Q: The target is a UTRA domain-containing protein from Hyphomicrobiales.

Target sequence: MTAYRVEELDDETVLASHAVEAMAPVEAARKALGVEATLRGNAAKWIRVVELTDKPPTLLRLVRVQGVVGRRS

Starting minibinder: MSIKELIAEIIKEMKPTPETTIVSRDGYNFYVAWLEKDRAMVEVENENGDFQGFYMARKNDDGTVDVPVIMQ

The two are predicted to dock like this:
Amino acid sequence: MTAYRVEELDDETVLASHAVEAMAPVEAARKALGVEATLRGNAAKWIRVVELTDKPPTLLRLVRVQGVVGRRS
Amino acid sequence: MSIKELIAEIIKEMKPTPETTIVSRDGYNFYVAWLEKDRAMVEVENENGDFQGFYMARKNDDGTVDVPVIMQ
């Protein structure tokens, strides 16, 4: 479990911020926002996942998946 | 060659970058996002764009790469 800050952005504006613990950034997005996220694509509305450690934090850019049914394994 | 084996090869060849990098190999697209110099999250899709999984790749000190599945 790692602490994450999950931010919802519109372009450069932070619309919302959540604190969660998860095993990986994509799981942090699911837990915080209830959405499936992807590294694929580019959008004005996106998700920033900040890994909070005692090292410099890392930032990951994700996009919300739309309309994908049965994506789960 | 398996998806995990392909990811391991790709991670060994790549230099870490701040931007997500796309590598096409063996009928898959690999979206590689580095978290640190030795750790990358990898999303895989087939050539039709179908999701195949998320993996966390980690380079070990001995040069081997571990590729546990996050989801698939």
């Amino acid at each position: 479990m790692t602490a994450y800050r999950v931010e919802e952005l519109d372009d450069e504006t932070v619309l919302a911020s959540h604190a969660v613990e998860a095993m990986a950034p994509v799981e942090a997005a699911r837990k915080a926002l209830g959405v499936e996220a992807t590294l694929r694509g580019n959008a004005a509305k996106w998700i920033r996942v900040v890994e909070l450690t005692d090292k410099p934090p890392t930032l990951l850019r994700l996009v919300r998946v739309q309309g994908v049914v049965g994506r789960r394994s | 060659m398996s998806i995990k084996e392909l990811i391991a090869e790709i991670i060994k060849e790549m230099k870490p970058t701040p931007e997500t990098t796309i590598v096409s190999r063996d009928g898959y697209n690999f979206y590689v996002a580095w978290l640190e110099k030795d750790r990358a999250m990898v999303e895989v899709e087939n050539e039709n764009g179908d999701f195949q999984g998320f993996y966390m790749a980690r380079k070990n000190d001995d040069g081997t790469v571990d590729v546990p599945v996050i989801m698939q």

A: All structures and binding outcomes here are computed predictions, not measurements.

Q: The first trial is F54A. What does the binder give up?

A: Its strand 4 phenylalanine rests against target V26 and L39. The replacement is predicted to be very damaging. No reliable bound arrangement emerges, probably because alanine is too small to cover this hydrophobic patch.

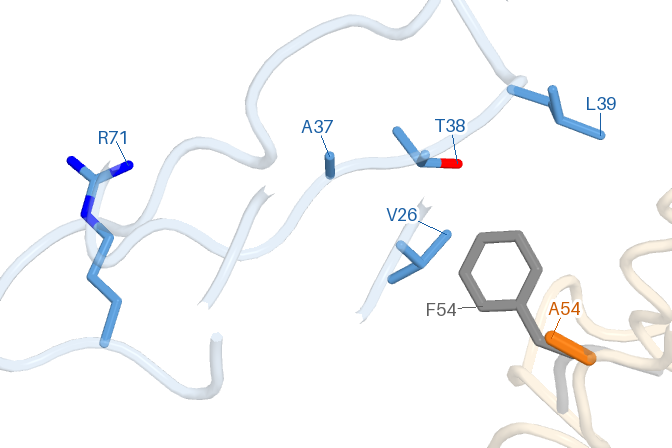
F54A beside target V26 and L39, with the old side chain gray, the new one orange and target residues blue. Only one of the repeated predictions is pictured each time, with dashes for its possible hydrogen bonds; the description keeps to bonds found in a majority of the models.

Q: What about L35M, on strand 2?

A: The leucine touches target P25 and L60. Predicted binding is essentially unchanged, so the starting design remains the parent. Methionine keeps P25 and trades L60 for target E51, apparently an even exchange.

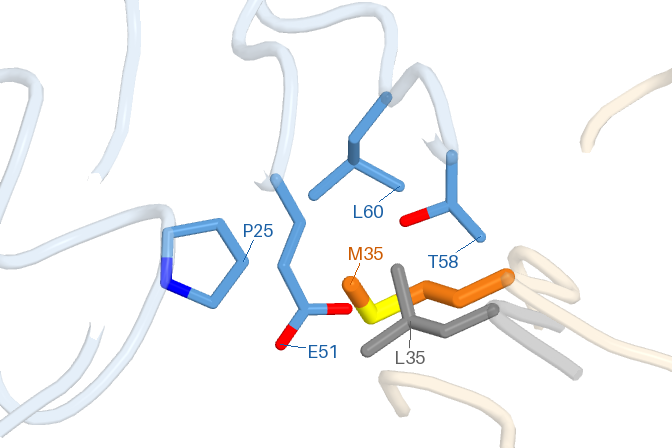
L35M near target P25, E51 and L60.

Q: And L35F together with F54A?

A: The leucine meets target P25 and L60, the phenylalanine V26 and L39. This variant is predicted to bind much more weakly and cannot be placed reliably. F54A alone could explain that, leaving the effect of L35F unknown.

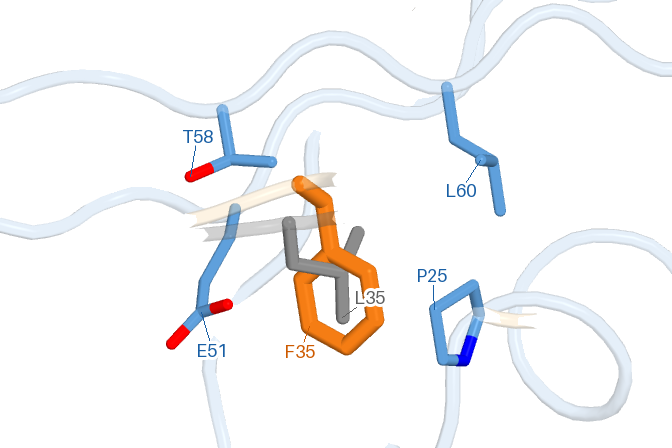
L35F near target P25 and L60.

Q: What does removing a hydroxyl with Y31F do?

A: This strand 2 tyrosine lies against target L39 and R40. The replacement is predicted to be advantageous and enters the parent. Phenylalanine keeps both contacts, suggesting that the site prefers a wholly nonpolar side chain.

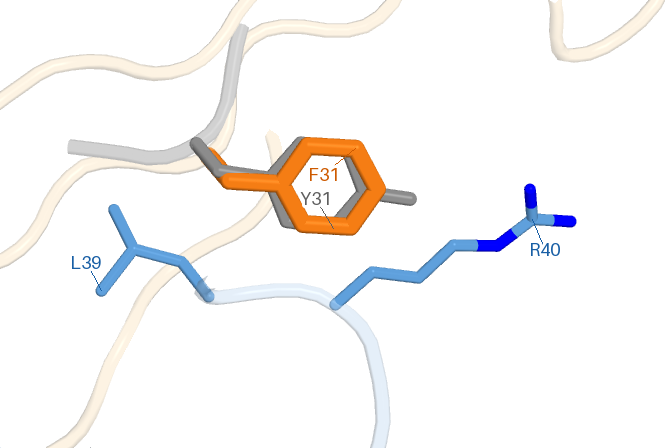
Y31F beside target L39 and R40.

Q: And adding a hydroxyl with F51Y?

A: Binder F51, in a loop, leans on target R71. The variant is predicted to bind far more weakly. Tyrosine finds no lasting contact, and binder M41 loses target L39, although binder E43 gains a salt bridge to target R40. The hydroxyl may unsettle the ring's packing in this parent.

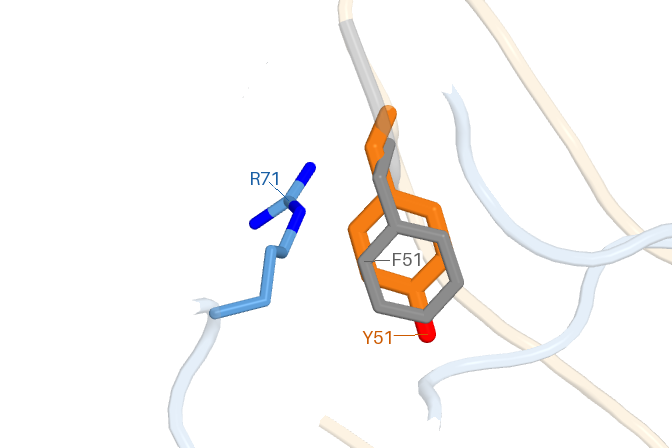
F51Y beside target R71.

Q: How does R39W fare, on strand 3?

A: The arginine forms a salt bridge with target E51. Replacing it is predicted to be highly damaging. Tryptophan only grazes E51, and binder M41 loses target L39. The missing charge pair is the likely cause.

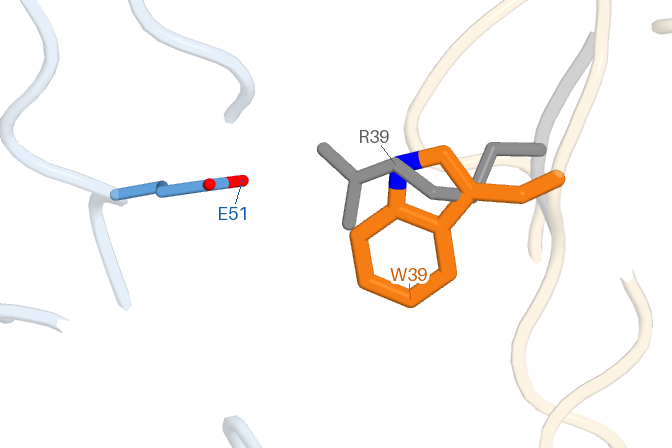
R39W beside target E51.

Q: What happens with E36Q, on strand 2?

A: In the parent, this glutamate touches target T58. The replacement is predicted to be tolerated, without improvement, and is not kept. Glutamine meets target K55. Binder A33 and M56 gain target L60 and A24 respectively, and binder L35 adds a backbone hydrogen bond to target T58, while binder M41 loses L60. These shifts seem to balance.

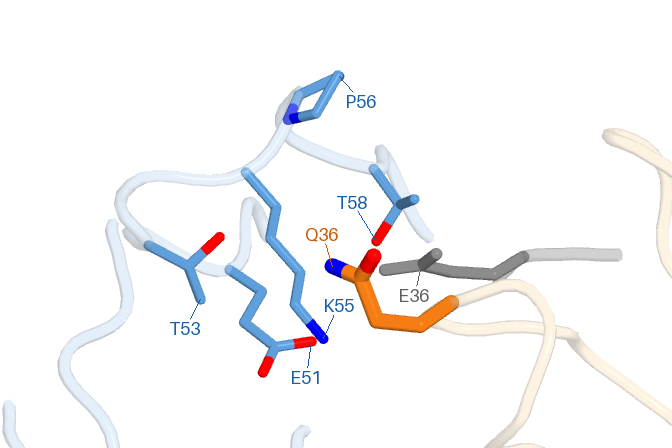
E36Q near target K55 and T58.

Q: What about a larger ring, with F54W?

A: The phenylalanine now contacts target V26, L39 and R71. The variant is predicted to bind more tightly and becomes the parent. Tryptophan spans target V26, T38, L39 and L62, though binder M41 and E43 stop packing against L39. It probably fills the hydrophobic patch more completely, consistent with the alanine result.

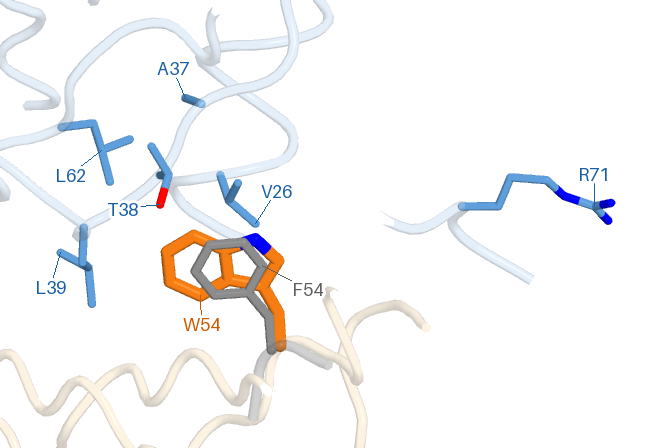
F54W among target V26, T38, L39 and L62.

Q: What does R39H do?

A: Binder R39 still pairs with target E51. With histidine, the design is predicted to bind more weakly. Shorter and mostly uncharged, histidine holds no stable target contact and presumably cannot replace the salt bridge.

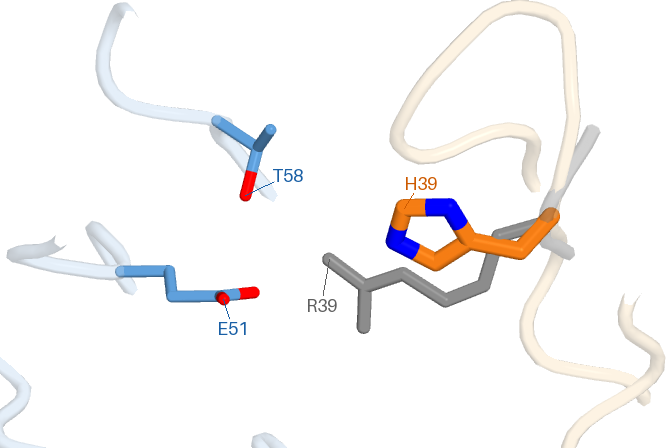
R39H near target E51 and T58.

Q: And K4E with F51Y?

A: Binder K4, on helix 1, has no regular target partner, while F51 now rests on target R72. The pair is predicted to be damaging. The glutamate also stays off the interface, and tyrosine only brushes target R71 and R72. Its earlier result makes F51Y the likelier cause.

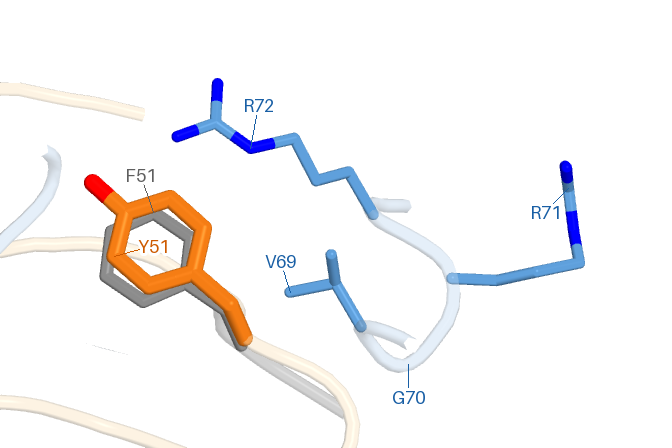
F51Y near target R71 and R72.

Q: How about I7V with F31Y?

A: Binder I7, on helix 1, makes no persistent target contact, and F31 meets target L39 and R40. This design is predicted to bind much more weakly. The contacts stay the same and do not explain why. The restored hydroxyl is a plausible cause, given Y31F, but valine could also alter the binder's internal packing.

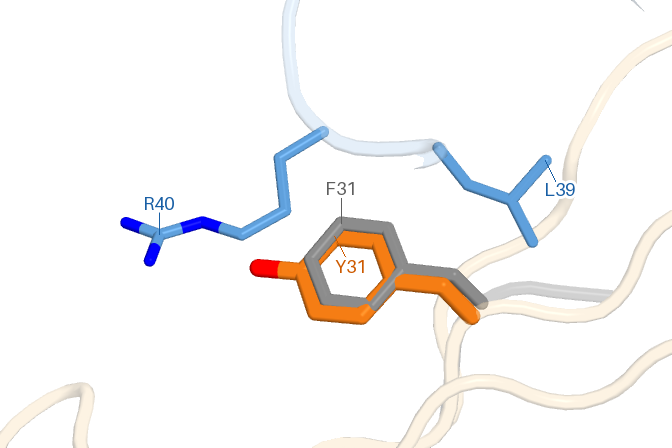
F31Y beside target L39 and R40.

Q: What if E36D accompanies F51Y?

A: The glutamate touches target T58, and the phenylalanine target R72. Predicted binding stays about level, and the parent stands. Aspartate just reaches T58, tyrosine skims target R71 and R72, and binder L35 gains target P25. That gain may offset looser ring packing, so the cost of F51Y appears to depend on context.

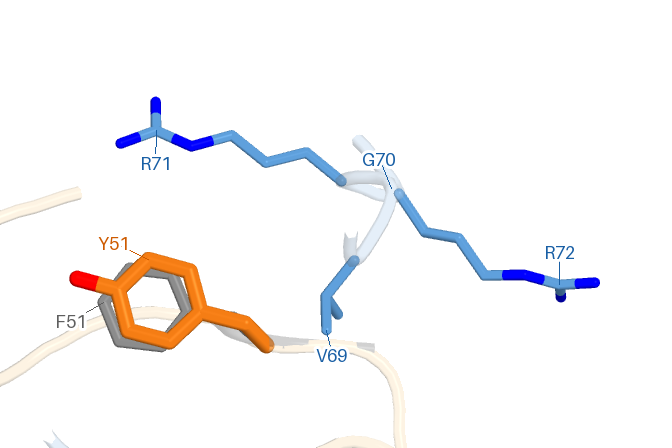
F51Y with target R71 and R72.

Q: And E36D with F31L?

A: Binder E36 sits against target T58, and F31 against target L39 and R40. Together the replacements are predicted to be advantageous, and both pass into the parent. Leucine retains both partners, while aspartate has little contact with T58. Binder L35 gains target P25, and binder M56 gains target A24. Smaller side chains may let the sheet settle better, but neither replacement is tested alone.

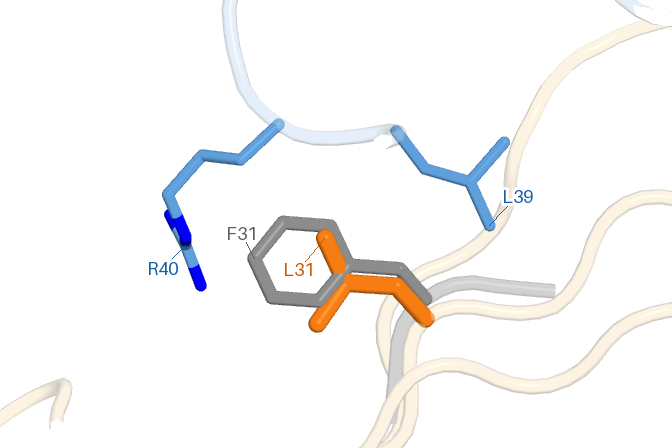
F31L beside target L39 and R40.

Q: What does R39Y do in this parent?

A: The arginine is still salt-bridged to target E51. The variant is predicted to bind far more weakly. Tyrosine scarcely reaches E51, binder L35 and M56 lose target P25 and A24, and binder Q72 loses its backbone hydrogen bond with target S73. Again, a ring seems a poor substitute for a long, positive side chain.

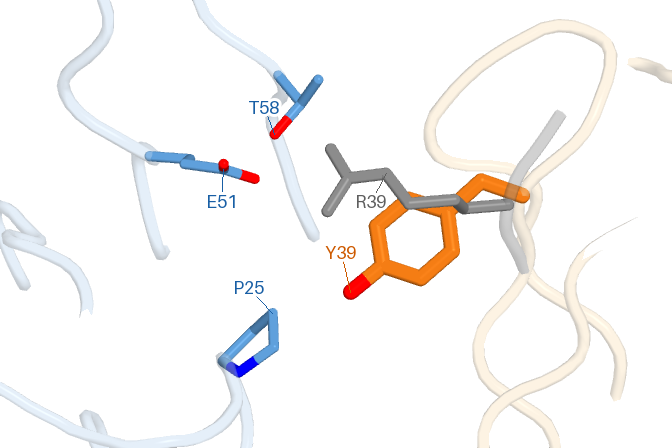
R39Y near target P25 and E51.

Q: What about T20W, in a loop?

A: The threonine lightly touches target L39. The replacement is predicted to be neutral and is not carried forward. Tryptophan lies against target L39 and R40 and hydrogen-bonds to the L39 backbone. Binder M41 gains target A24, and binder W54 bonds to the backbone of target A37. Why these extra contacts bring no benefit is unclear.

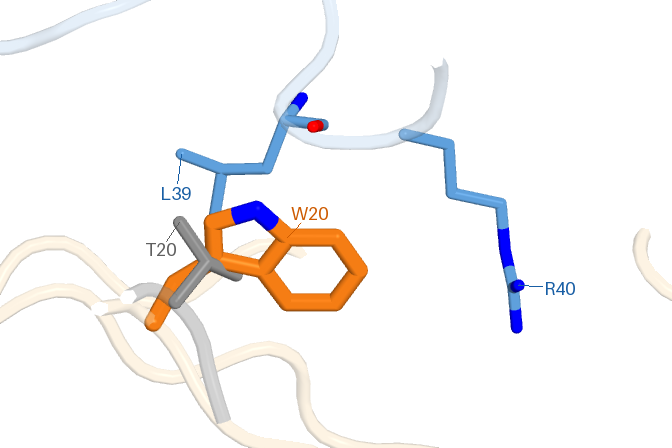
T20W beside target L39 and R40.

Q: And E43I, on strand 3?

A: The glutamate nestles against target T38 and hydrogen-bonds to it and to the backbone of target L39. Isoleucine is predicted to be severely damaging. It touches both residues, but the binder shifts: its E45 stops packing against target R40, and its W54 loses T38 and L39. New contacts from binder M41 to L39 and from W54 to target A24 do not compensate. The lost hydrogen bonds probably help align the interface.

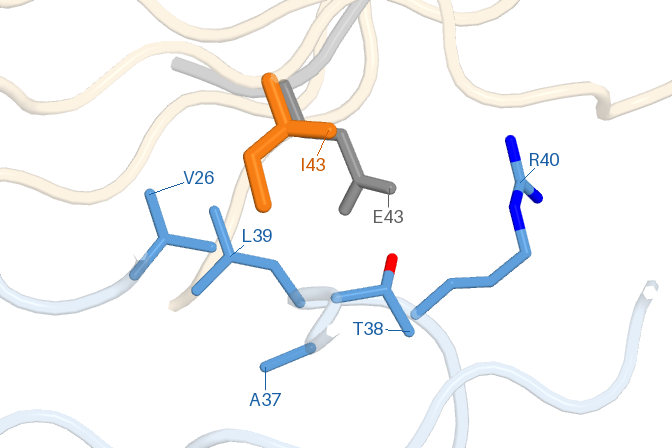
E43I near target T38, L39 and R40.

Q: Which design is best overall?

A: The one carrying Y31L, E36D and F54W. It is predicted to bind far more tightly than the starting design, with a confidently modelled interface.

Its sequence: MSIKELIAEIIKEMKPTPETTIVSRDGYNFLVAWLDKDRAMVEVENENGDFQGWYMARKNDDGTVDVPVIMQ

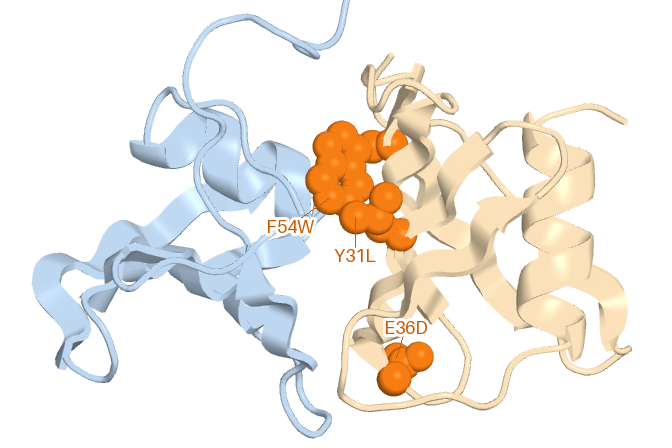
The final complex, with the target pale blue, the binder pale orange and side chains that differ from the start as orange spheres.

Q: What does this target want from a binder?

A: The predictions favor hydrophobic packing held in place by specific polar contacts. Binder position 54 suits a large aromatic, with tryptophan covering target V26, T38, L39 and L62. Position 31 suits a nonpolar side chain against target L39 and R40: phenylalanine or, better, leucine when paired with binder D36. Binder R39 supplies the positive charge for target E51, and binder E43 the hydrogen bonds to target T38 and L39. Phenylalanine is the safer choice at binder position 51, beside target R71 and R72.

The predictions disfavor alanine at binder position 54, rings at 39, isoleucine at 43, and tyrosine at 31 or, in most settings tried, at 51. Extra contacts alone, as at position 20, need not tighten predicted binding.